The target is a redoxin domain-containing protein from Sphingobacteriales.

Target sequence: MNNYIKNLLKLLLCCSLSTSVLAQDTVSINKEKVTIDASVLMNYVFKDSLDREVRLSDFNGKFLFVDLWYSGCGGCITVNEGLNAVHEKLKDSNIVFFSISVDKNKAMWLASITTNAKPSKMNPWVGRYVPYKGTTVLYTGGTGYNNTFIKQMVPTNVYPKLLMINKNGELINEKPPRPDYEPEVLIEFILSKMKP

Starting minibinder: DVESIDVVPTKYYENGELITVNTYIVNMKNGVLQIMLKLYEDGSPKRLEFYVFKDGEVKAYEYDIKGMSKSEVMKIFSKVLDKVFDLL

Modelled complex:
Amino acid sequence: MNNYIKNLLKLLLCCSLSTSVLAQDTVSINKEKVTIDASVLMNYVFKDSLDREVRLSDFNGKFLFVDLWYSGCGGCITVNEGLNAVHEKLKDSNIVFFSISVDKNKAMWLASITTNAKPSKMNPWVGRYVPYKGTTVLYTGGTGYNNTFIKQMVPTNVYPKLLMINKNGELINEKPPRPDYEPEVLIEFILSKMKP
Amino acid sequence: DVESIDVVPTKYYENGELITVNTYIVNMKNGVLQIMLKLYEDGSPKRLEFYVFKDGEVKAYEYDIKGMSKSEVMKIFSKVLDKVFDLL
Repeated sequence: MNNYIKNLLKLLLCCSLSTSVLAQDTVSINKEKVTIDASVLMNYVFKDSLDREVRLSDFNGKFLFVDLWYSGCGGCITVNEGLNAVHEKLKDSNIVFFSISVDKNKAMWLASITTNAKPSKMNPWVGRYVPYKGTTVLYTGGTGYNNTFIKQMVPTNVYPKLLMINKNGELINEKPPRPDYEPEVLIEFILSKMKP
Repeated sequence: DVESIDVVPTKYYENGELITVNTYIVNMKNGVLQIMLKLYEDGSPKRLEFYVFKDGEVKAYEYDIKGMSKSEVMKIFSKVLDKVFDLL
């Protein structure tokens, strides 16, 4: 049994190392723009670290800023650092920031947000995803990355996925400026969207 | 032992380069093995990472595989795979 599974994993890895096929996107594929359904996001049942259930619809009346990310995502580290600066600047505004992990394994998620360990050259993501104090910190509850919810929310498979929701639970932006290196661009963007 | 295997491709930007992550999640009764193969945009090897989840804890085995041949990467993969399966 284990040898069969090990051989399957070796085959999968071997294929991944052999394939760089990005040139085959010209076959007559319908180029329908995939629209993110805010109602799916707002009504999904997330869980906190104590496995208490949380819906984004519980926060109606506030602007919501959502970061969908996973442990081991290098780009998620720099975006989280930038989002922490953005949140600090906007801490007194009518906006809730959400850090939502799509990790399947709760232990990996908790390791990534721990303050008890330092990142290292070998583990550059551990402790690198600690969100700003006051962030609503959630995960998908163990459904992982490869489910209908995630496929709908992150259709490009590029992480992190950032989303902005207005006070009525409506999606107002699905690709806000990323806060890497220039968090002020995102701050100005958010403030412009929050104007009455 | 093995209940399912999830195959999950993702991407992220690093220094303007789009990194491909091929993730294999091996779900077992006694734990989970998560394997992440990270490739540079040109398809060359970047990192190989193993995460063993057992008893609410995670143990990581991570390798910088930049510049390695396919054969060298597969040798590391096979050796570590034997080791981590013994943990589960």

Every structure and effect described here comes from computation, with no laboratory measurement behind it.

The first step is M36P/F53W. In the starting binder, Met36 lies against the target's Tyr70, and Phe53 against its Asn105, Ala107 and Met108. The result is a predicted loss, and the starting design remains the running best. Trp53 reaches the target's Met108, Ala111 and Trp125, but Pro36 holds no lasting contact, and the binder's Lys38 loses its hydrogen bond to the backbone of the target's Gly72. Proline has no backbone NH to donate and may disturb the binder's third strand, although the bulkier ring at position 53 could share the blame.

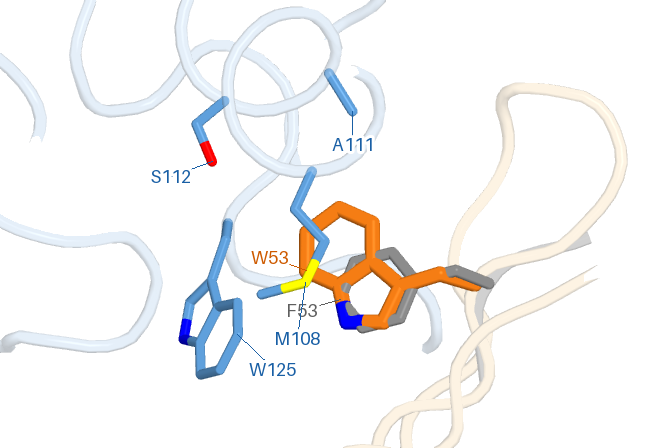
F53W near the target's Met108, Ala111 and Trp125, with the old binder laid onto the new pose, the old side chain gray, the new one orange and target residues blue. Here and below, any dashes link polar atoms that lie close in one sampled model; some don't hold up in repeat predictions, and the text doesn't count them.

Next comes V8P/K11V/F85L. In the binder's first strand, Val8 touches the target's Tyr145, while Lys11 pairs backbone to backbone with the target's Asn157 and Tyr159 and rests on Val158. Phe85, in the binder's helix, covers the target's Asn2, Ile5, Lys6 and Leu9. This variant is expected to be a much weaker binder and is dropped. Both strand positions keep their contacts, whereas Leu85 retains only the target's Lys6. Losing the aromatic ring is one plausible cause, and a proline in the strand is another.

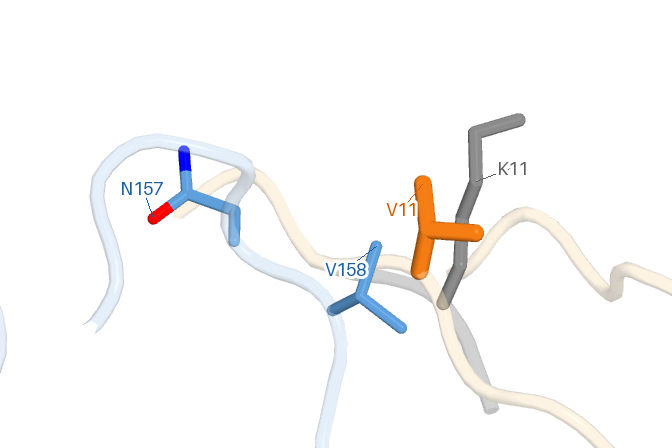
K11V beside the target's Asn157 and Val158.

K70E/S78Q alters the binder's helix, where Lys70 leans on the target's Cys14 and Leu17 and Ser78 just grazes its Lys10. The prediction hardly moves, so the running best stands. Glu70 keeps only the Leu17 contact, and the longer Gln78 hydrogen-bonds to the target's Lys10. The binder's Met74 also slips away from the target's Cys14 and Leu17. The new polar contact may offset the reduced packing, or neither may matter much.

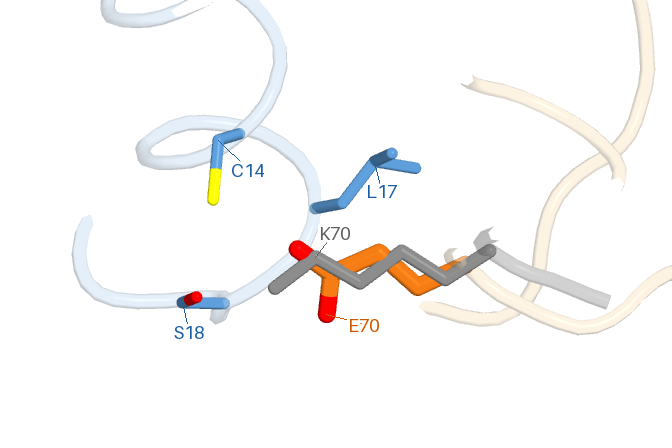
K70E with the target's Cys14, Leu17 and Ser18.

P9K/N15D/N22H replaces binder residues at the fringe of the interface: Pro9 brushes the target's Asn157, Asn15 its Tyr181 and Asn22 its Ser16. The step brings a predicted gain and becomes the running best. His22 now packs against the target's Ser16 and hydrogen-bonds to it, while Lys9 and Asp15 remain marginal. The histidine may help, but so may removing proline from the first strand, which restores a backbone NH and allows more regular strand geometry.

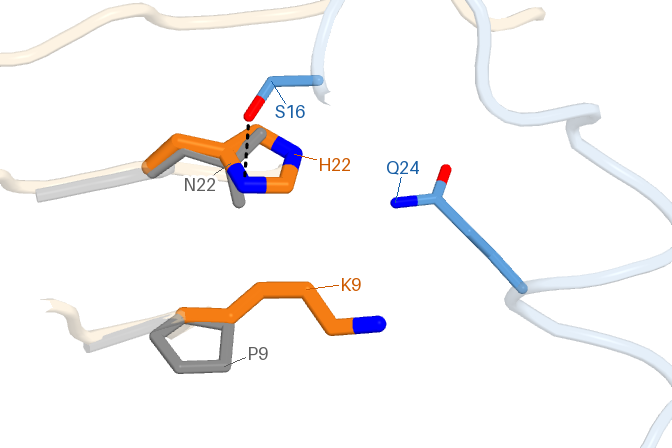
N22H and P9K with the target's Ser16 and Gln24.

In Y24N/N27T/A60P, the best-connected residue replaced is the binder's Tyr24. It packs against the target's Leu12 and Leu13 and hydrogen-bonds to Ser16 and the Leu12 backbone. The binder's Asn27 only skims the target's Lys104, as Ala60 does Met122 and Asn123. Predicted binding is essentially unchanged, and the replacements are not kept. Asn24 gives up the tyrosine's contacts for one with the target's Leu9, Thr27 stays peripheral, and Pro60 settles against the target's Met122 and Asn123. Either the tyrosine contributes less than it appears to, or the proline compensates.

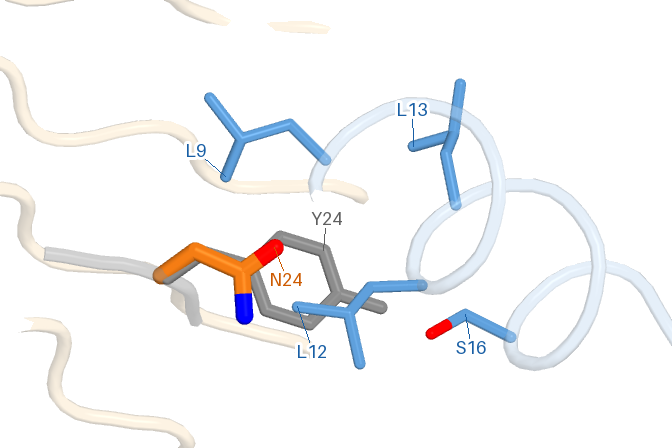
Y24N among the target's Leu9, Leu12, Leu13 and Ser16.

The following step is I5F/Q34M/M36D/L88V. The binder's Ile5 meets the target's own Ile5, Gln34 lightly touches the target's Asn105 and Met108, Met36 lies on its Tyr70, and Leu88 has no regular partner. A large predicted loss follows, leaving the running best in place. Phe5 finds the target's Leu8, Leu9 and Leu12, and Met34 finds its Met108 and Trp125, but Asp36 only grazes its Gly72. The binder's Tyr51 also loses its packing on the target's Met108 and its hydrogen bond to Trp125. Aspartate is a poor strand former and costly to shield from water, which makes it a suspect, though the step does not isolate it.

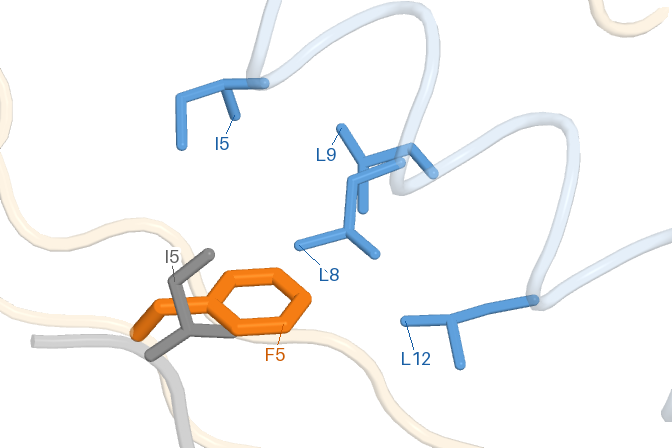
I5F with the target's Ile5, Leu8, Leu9 and Leu12.

D42N/L88I concerns binder loop positions: Asp42 is in faint contact with the target's Val21, and Leu88 makes no steady contact. No appreciable change is predicted, and the running best is retained. Neither new residue engages the target, as might be expected of conservative replacements outside the main interface.

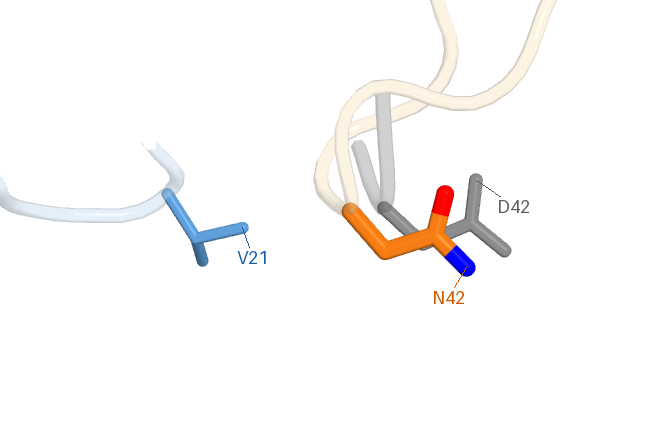
D42N near the target's Val21.

K9N/E62I/F85Y replaces the binder's Lys9, which brushes the target's Gln24 and Asn157; Glu62, which rests on its Pro124; and Phe85, which covers its Ile5, Lys6 and Leu9. The variant is expected to bind about as well as the running best and is set aside. Asn9 makes a backbone hydrogen bond to the target's Asn157, and Ile62 stays on Pro124. Tyr85 keeps only the target's Lys6, just as leucine did, so the missing contacts alone cannot explain the earlier loss, and an aromatic ring may be useful in itself. The bond between the binder's His22 and the target's Ser16 also disappears, suggesting that it is dispensable.

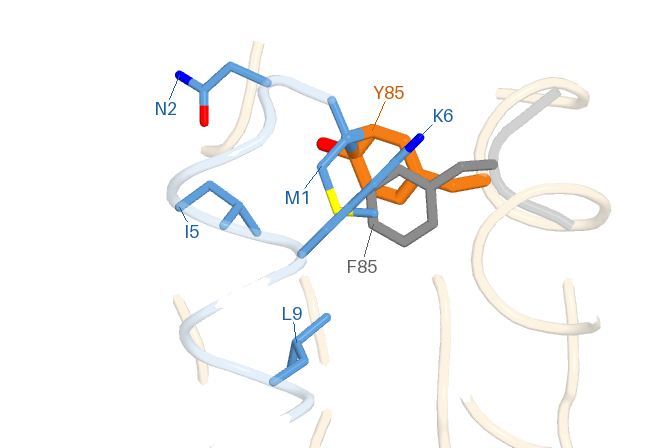
F85Y with the target's Met1, Asn2, Ile5, Lys6 and Leu9.

Y12M/Y13H/Y24L/Y51F exchanges a set of binder tyrosines. Tyr12 lies over the target's Cys73 and Gly74, Tyr13 on its Val158, and Tyr24 against its Leu12, Leu13 and Ser16. Tyr51 packs against the target's Met108 and Trp125 and hydrogen-bonds to the latter. The outcome is a predicted loss, and the variant goes no further. The binder shifts, placing Met12 on the target's Tyr70 and Cys73, His13 on Arg178, Leu24 on Leu9 and Leu12, and Phe51 on Gly72. Since Tyr24 has already proved replaceable, the likelier causes are the loss of a flat ring over the target's glycine, the change at position 13, or the missing hydroxyl at position 51.

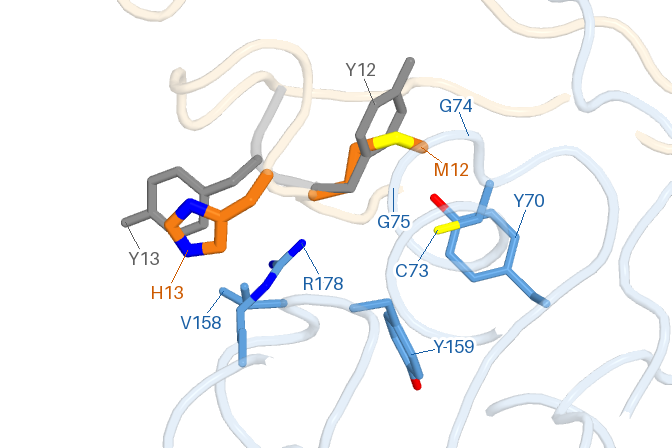
Y12M and Y13H with the target's Tyr70, Cys73, Gly74, Gly75, Val158, Tyr159 and Arg178.

K11R/E41S returns to the binder's Lys11, which in the running best forms a salt bridge with the target's Asp25 and pairs with the backbone of Asn157 and Tyr159. The binder's Glu41 merely skims the target's Val21. The predicted effect is neutral, and nothing is carried forward. Arg11 preserves the lysine's interactions, adding a hydrogen bond to the target's Thr156 backbone and packing on Val158, while Ser41 stays marginal. The extra contacts bring no evident benefit, perhaps because exposed polar groups are already well satisfied by water.

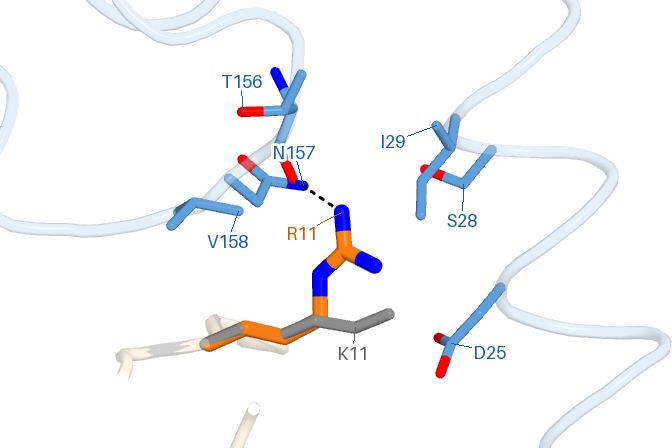
K11R with the target's Asp25, Thr156, Asn157 and Val158.

In V8L/L48R, the binder's Val8 starts against the target's Tyr145, and Leu48 at the edge of its Leu13. The pair is expected to make a far weaker binder and is discarded. Leu8 still touches Tyr145 and Arg48 has no stable partner, so the contacts do little to explain the drop. Position 8 may favor a compact, β-branched residue, which would also fit the proline result. Alternatively, arginine may be unwelcome so near the target's leucine-rich helix.

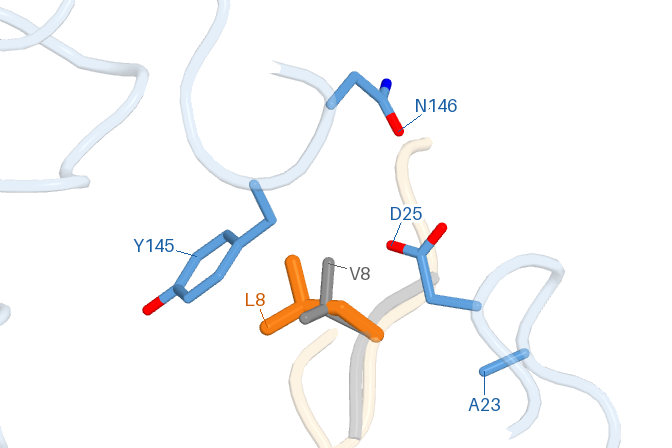
V8L with the target's Ala23, Asp25, Tyr145 and Asn146.

K11V/Y24N combines replacements seen earlier in different company. The binder's Lys11 holds the target's Asp25, Asn157 and Tyr159, and Tyr24 engages its Leu12, Leu13 and Ser16. Together they yield a predicted gain and a new running best. The binder changes its seating: Val11 makes a backbone hydrogen bond to the target's Arg178, and Asn24 touches Leu12. The binder's Ile5, Asp6 and Val7 pick up the target's Leu9, Tyr145 and Leu12, respectively, while its Thr10 leaves the target's Tyr70 and Tyr145. Removing the salt bridge and the bulky ring may free the first strand to slide into a better fit. Neither replacement came with a gain before, so the benefit seems to depend on context.

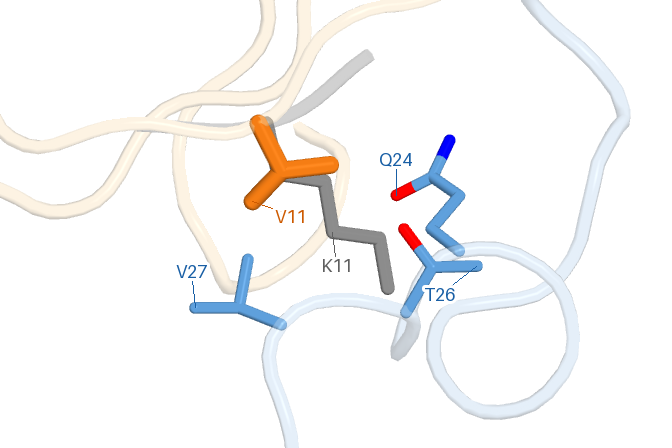
K11V with the target's Gln24, Thr26 and Val27, the old binder laid onto the new pose.

D6N/V7I/L48Y/F77Y acts on this new arrangement. The binder's Asp6 lies on the target's Tyr145, and Val7 touches its Leu12 and makes a backbone hydrogen bond to Asn157. The binder's Leu48 grazes the target's Leu13, and Phe77 nestles among its Leu9, Lys10 and Leu13. The predicted loss is large, and the running best holds. No reliable pose emerges, so new contacts cannot be read. Added bulk and hydroxyl groups near the target's leucines could be responsible, as could the lost charge at position 6.

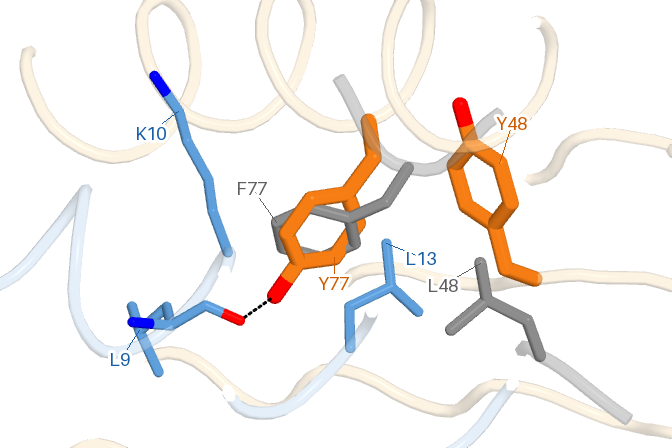
F77Y and L48Y with the target's Leu9, Lys10 and Leu13.

V26Q/F85M changes binder residues that share the target's Leu9: Val26 packs against it, and Phe85 covers it along with the target's Ile5 and Lys6. A much weaker binder is expected, and both replacements are abandoned. Gln26 still reaches Leu9, but Met85 keeps only Lys6. The pose moves back toward the earlier one, with the binder's Thr10 returning to the target's Tyr70 and Tyr145. A polar amide probably suits the leucine poorly, and once again a nonaromatic residue at position 85 accompanies a steep drop.

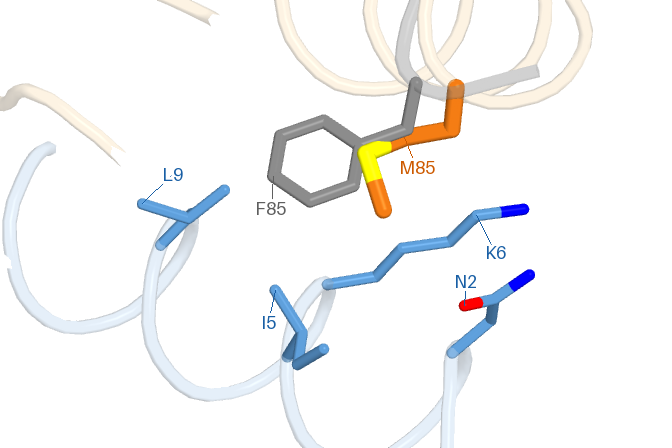
F85M with the target's Asn2, Ile5, Lys6 and Leu9.

With E17D/H22V/M36H/A60P, the binder's His22 starts on the target's Ser16 and Met36 on its Gly72, while Glu17 and Ala60 have no steady partners. This step gives a predicted gain and takes over as the running best. Pro60 packs against the target's Pro124, His36 stays on Gly72, Val22 only brushes Ser16, and Asp17 remains unengaged. The proline contact may help, although A60P also appeared in a neutral step. Valine's preference for strands and histidine's flat ring against glycine are other possible contributions.

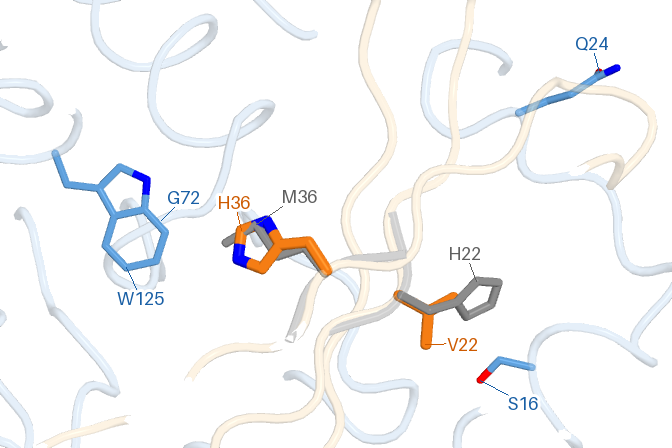
M36H and H22V with the target's Ser16, Gln24, Gly72 and Trp125.

That variant is the overall best, carrying P9K/K11V/N15D/E17D/N22V/Y24N/M36H/A60P. It has a confidently modelled interface and is expected to be a much stronger binder than the starting design.

Final sequence: DVESIDVVKTVYYEDGDLITVVTNIVNMKNGVLQIHLKLYEDGSPKRLEFYVFKDGEVKPYEYDIKGMSKSEVMKIFSKVLDKVFDLL

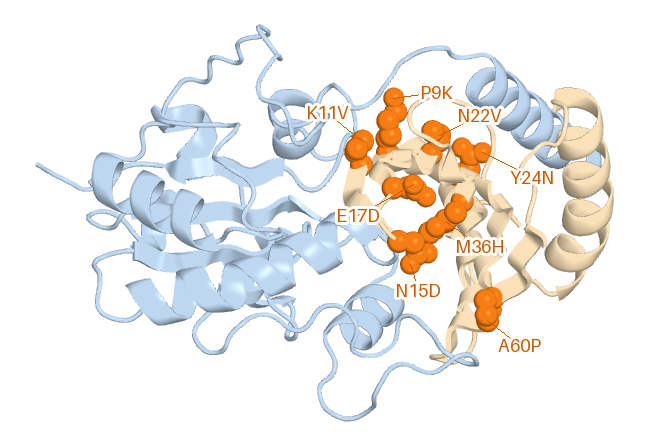
The whole final complex, with the target pale blue, the binder pale orange and side chains that differ from the start as orange spheres.

The predictions favor a binder that meets the target's N-terminal helix with nonpolar side chains. The binder's Ile5, Val7, Val26, Ile35, Leu37, Val73, Met74, Phe77 and Leu81 cover the stretch from the target's Ile5 to Leu17. The binder's Asp82 pairs with the target's Lys6, beside a position 85 that does best when aromatic.

They also favor a regular first strand, with valine at position 8 against the target's Tyr70 and Tyr159. In the final design, the backbone pairing with the target's Asn157 and Tyr159 has passed from binder position 11 to Lys9, a role that the original proline could not fully play. The binder's Asp6 forms a salt bridge with the target's Lys104. Rings suit the remaining surfaces: the binder's Tyr12 and His36 lie over the target's glycines, and its Tyr51, Phe53 and Pro60 meet the patch formed by the target's Ala107, Met108, Pro124 and Trp125.

The replacements to avoid are proline or aspartate at binder position 36, proline or leucine at 8, leucine or methionine at 85, glutamine at 26, and large polar residues at 48. Each accompanied a predicted loss, though always alongside other changes. Additional polar contacts at the rim bring little predicted benefit, and the evidence leans toward well-seated strands and close nonpolar packing.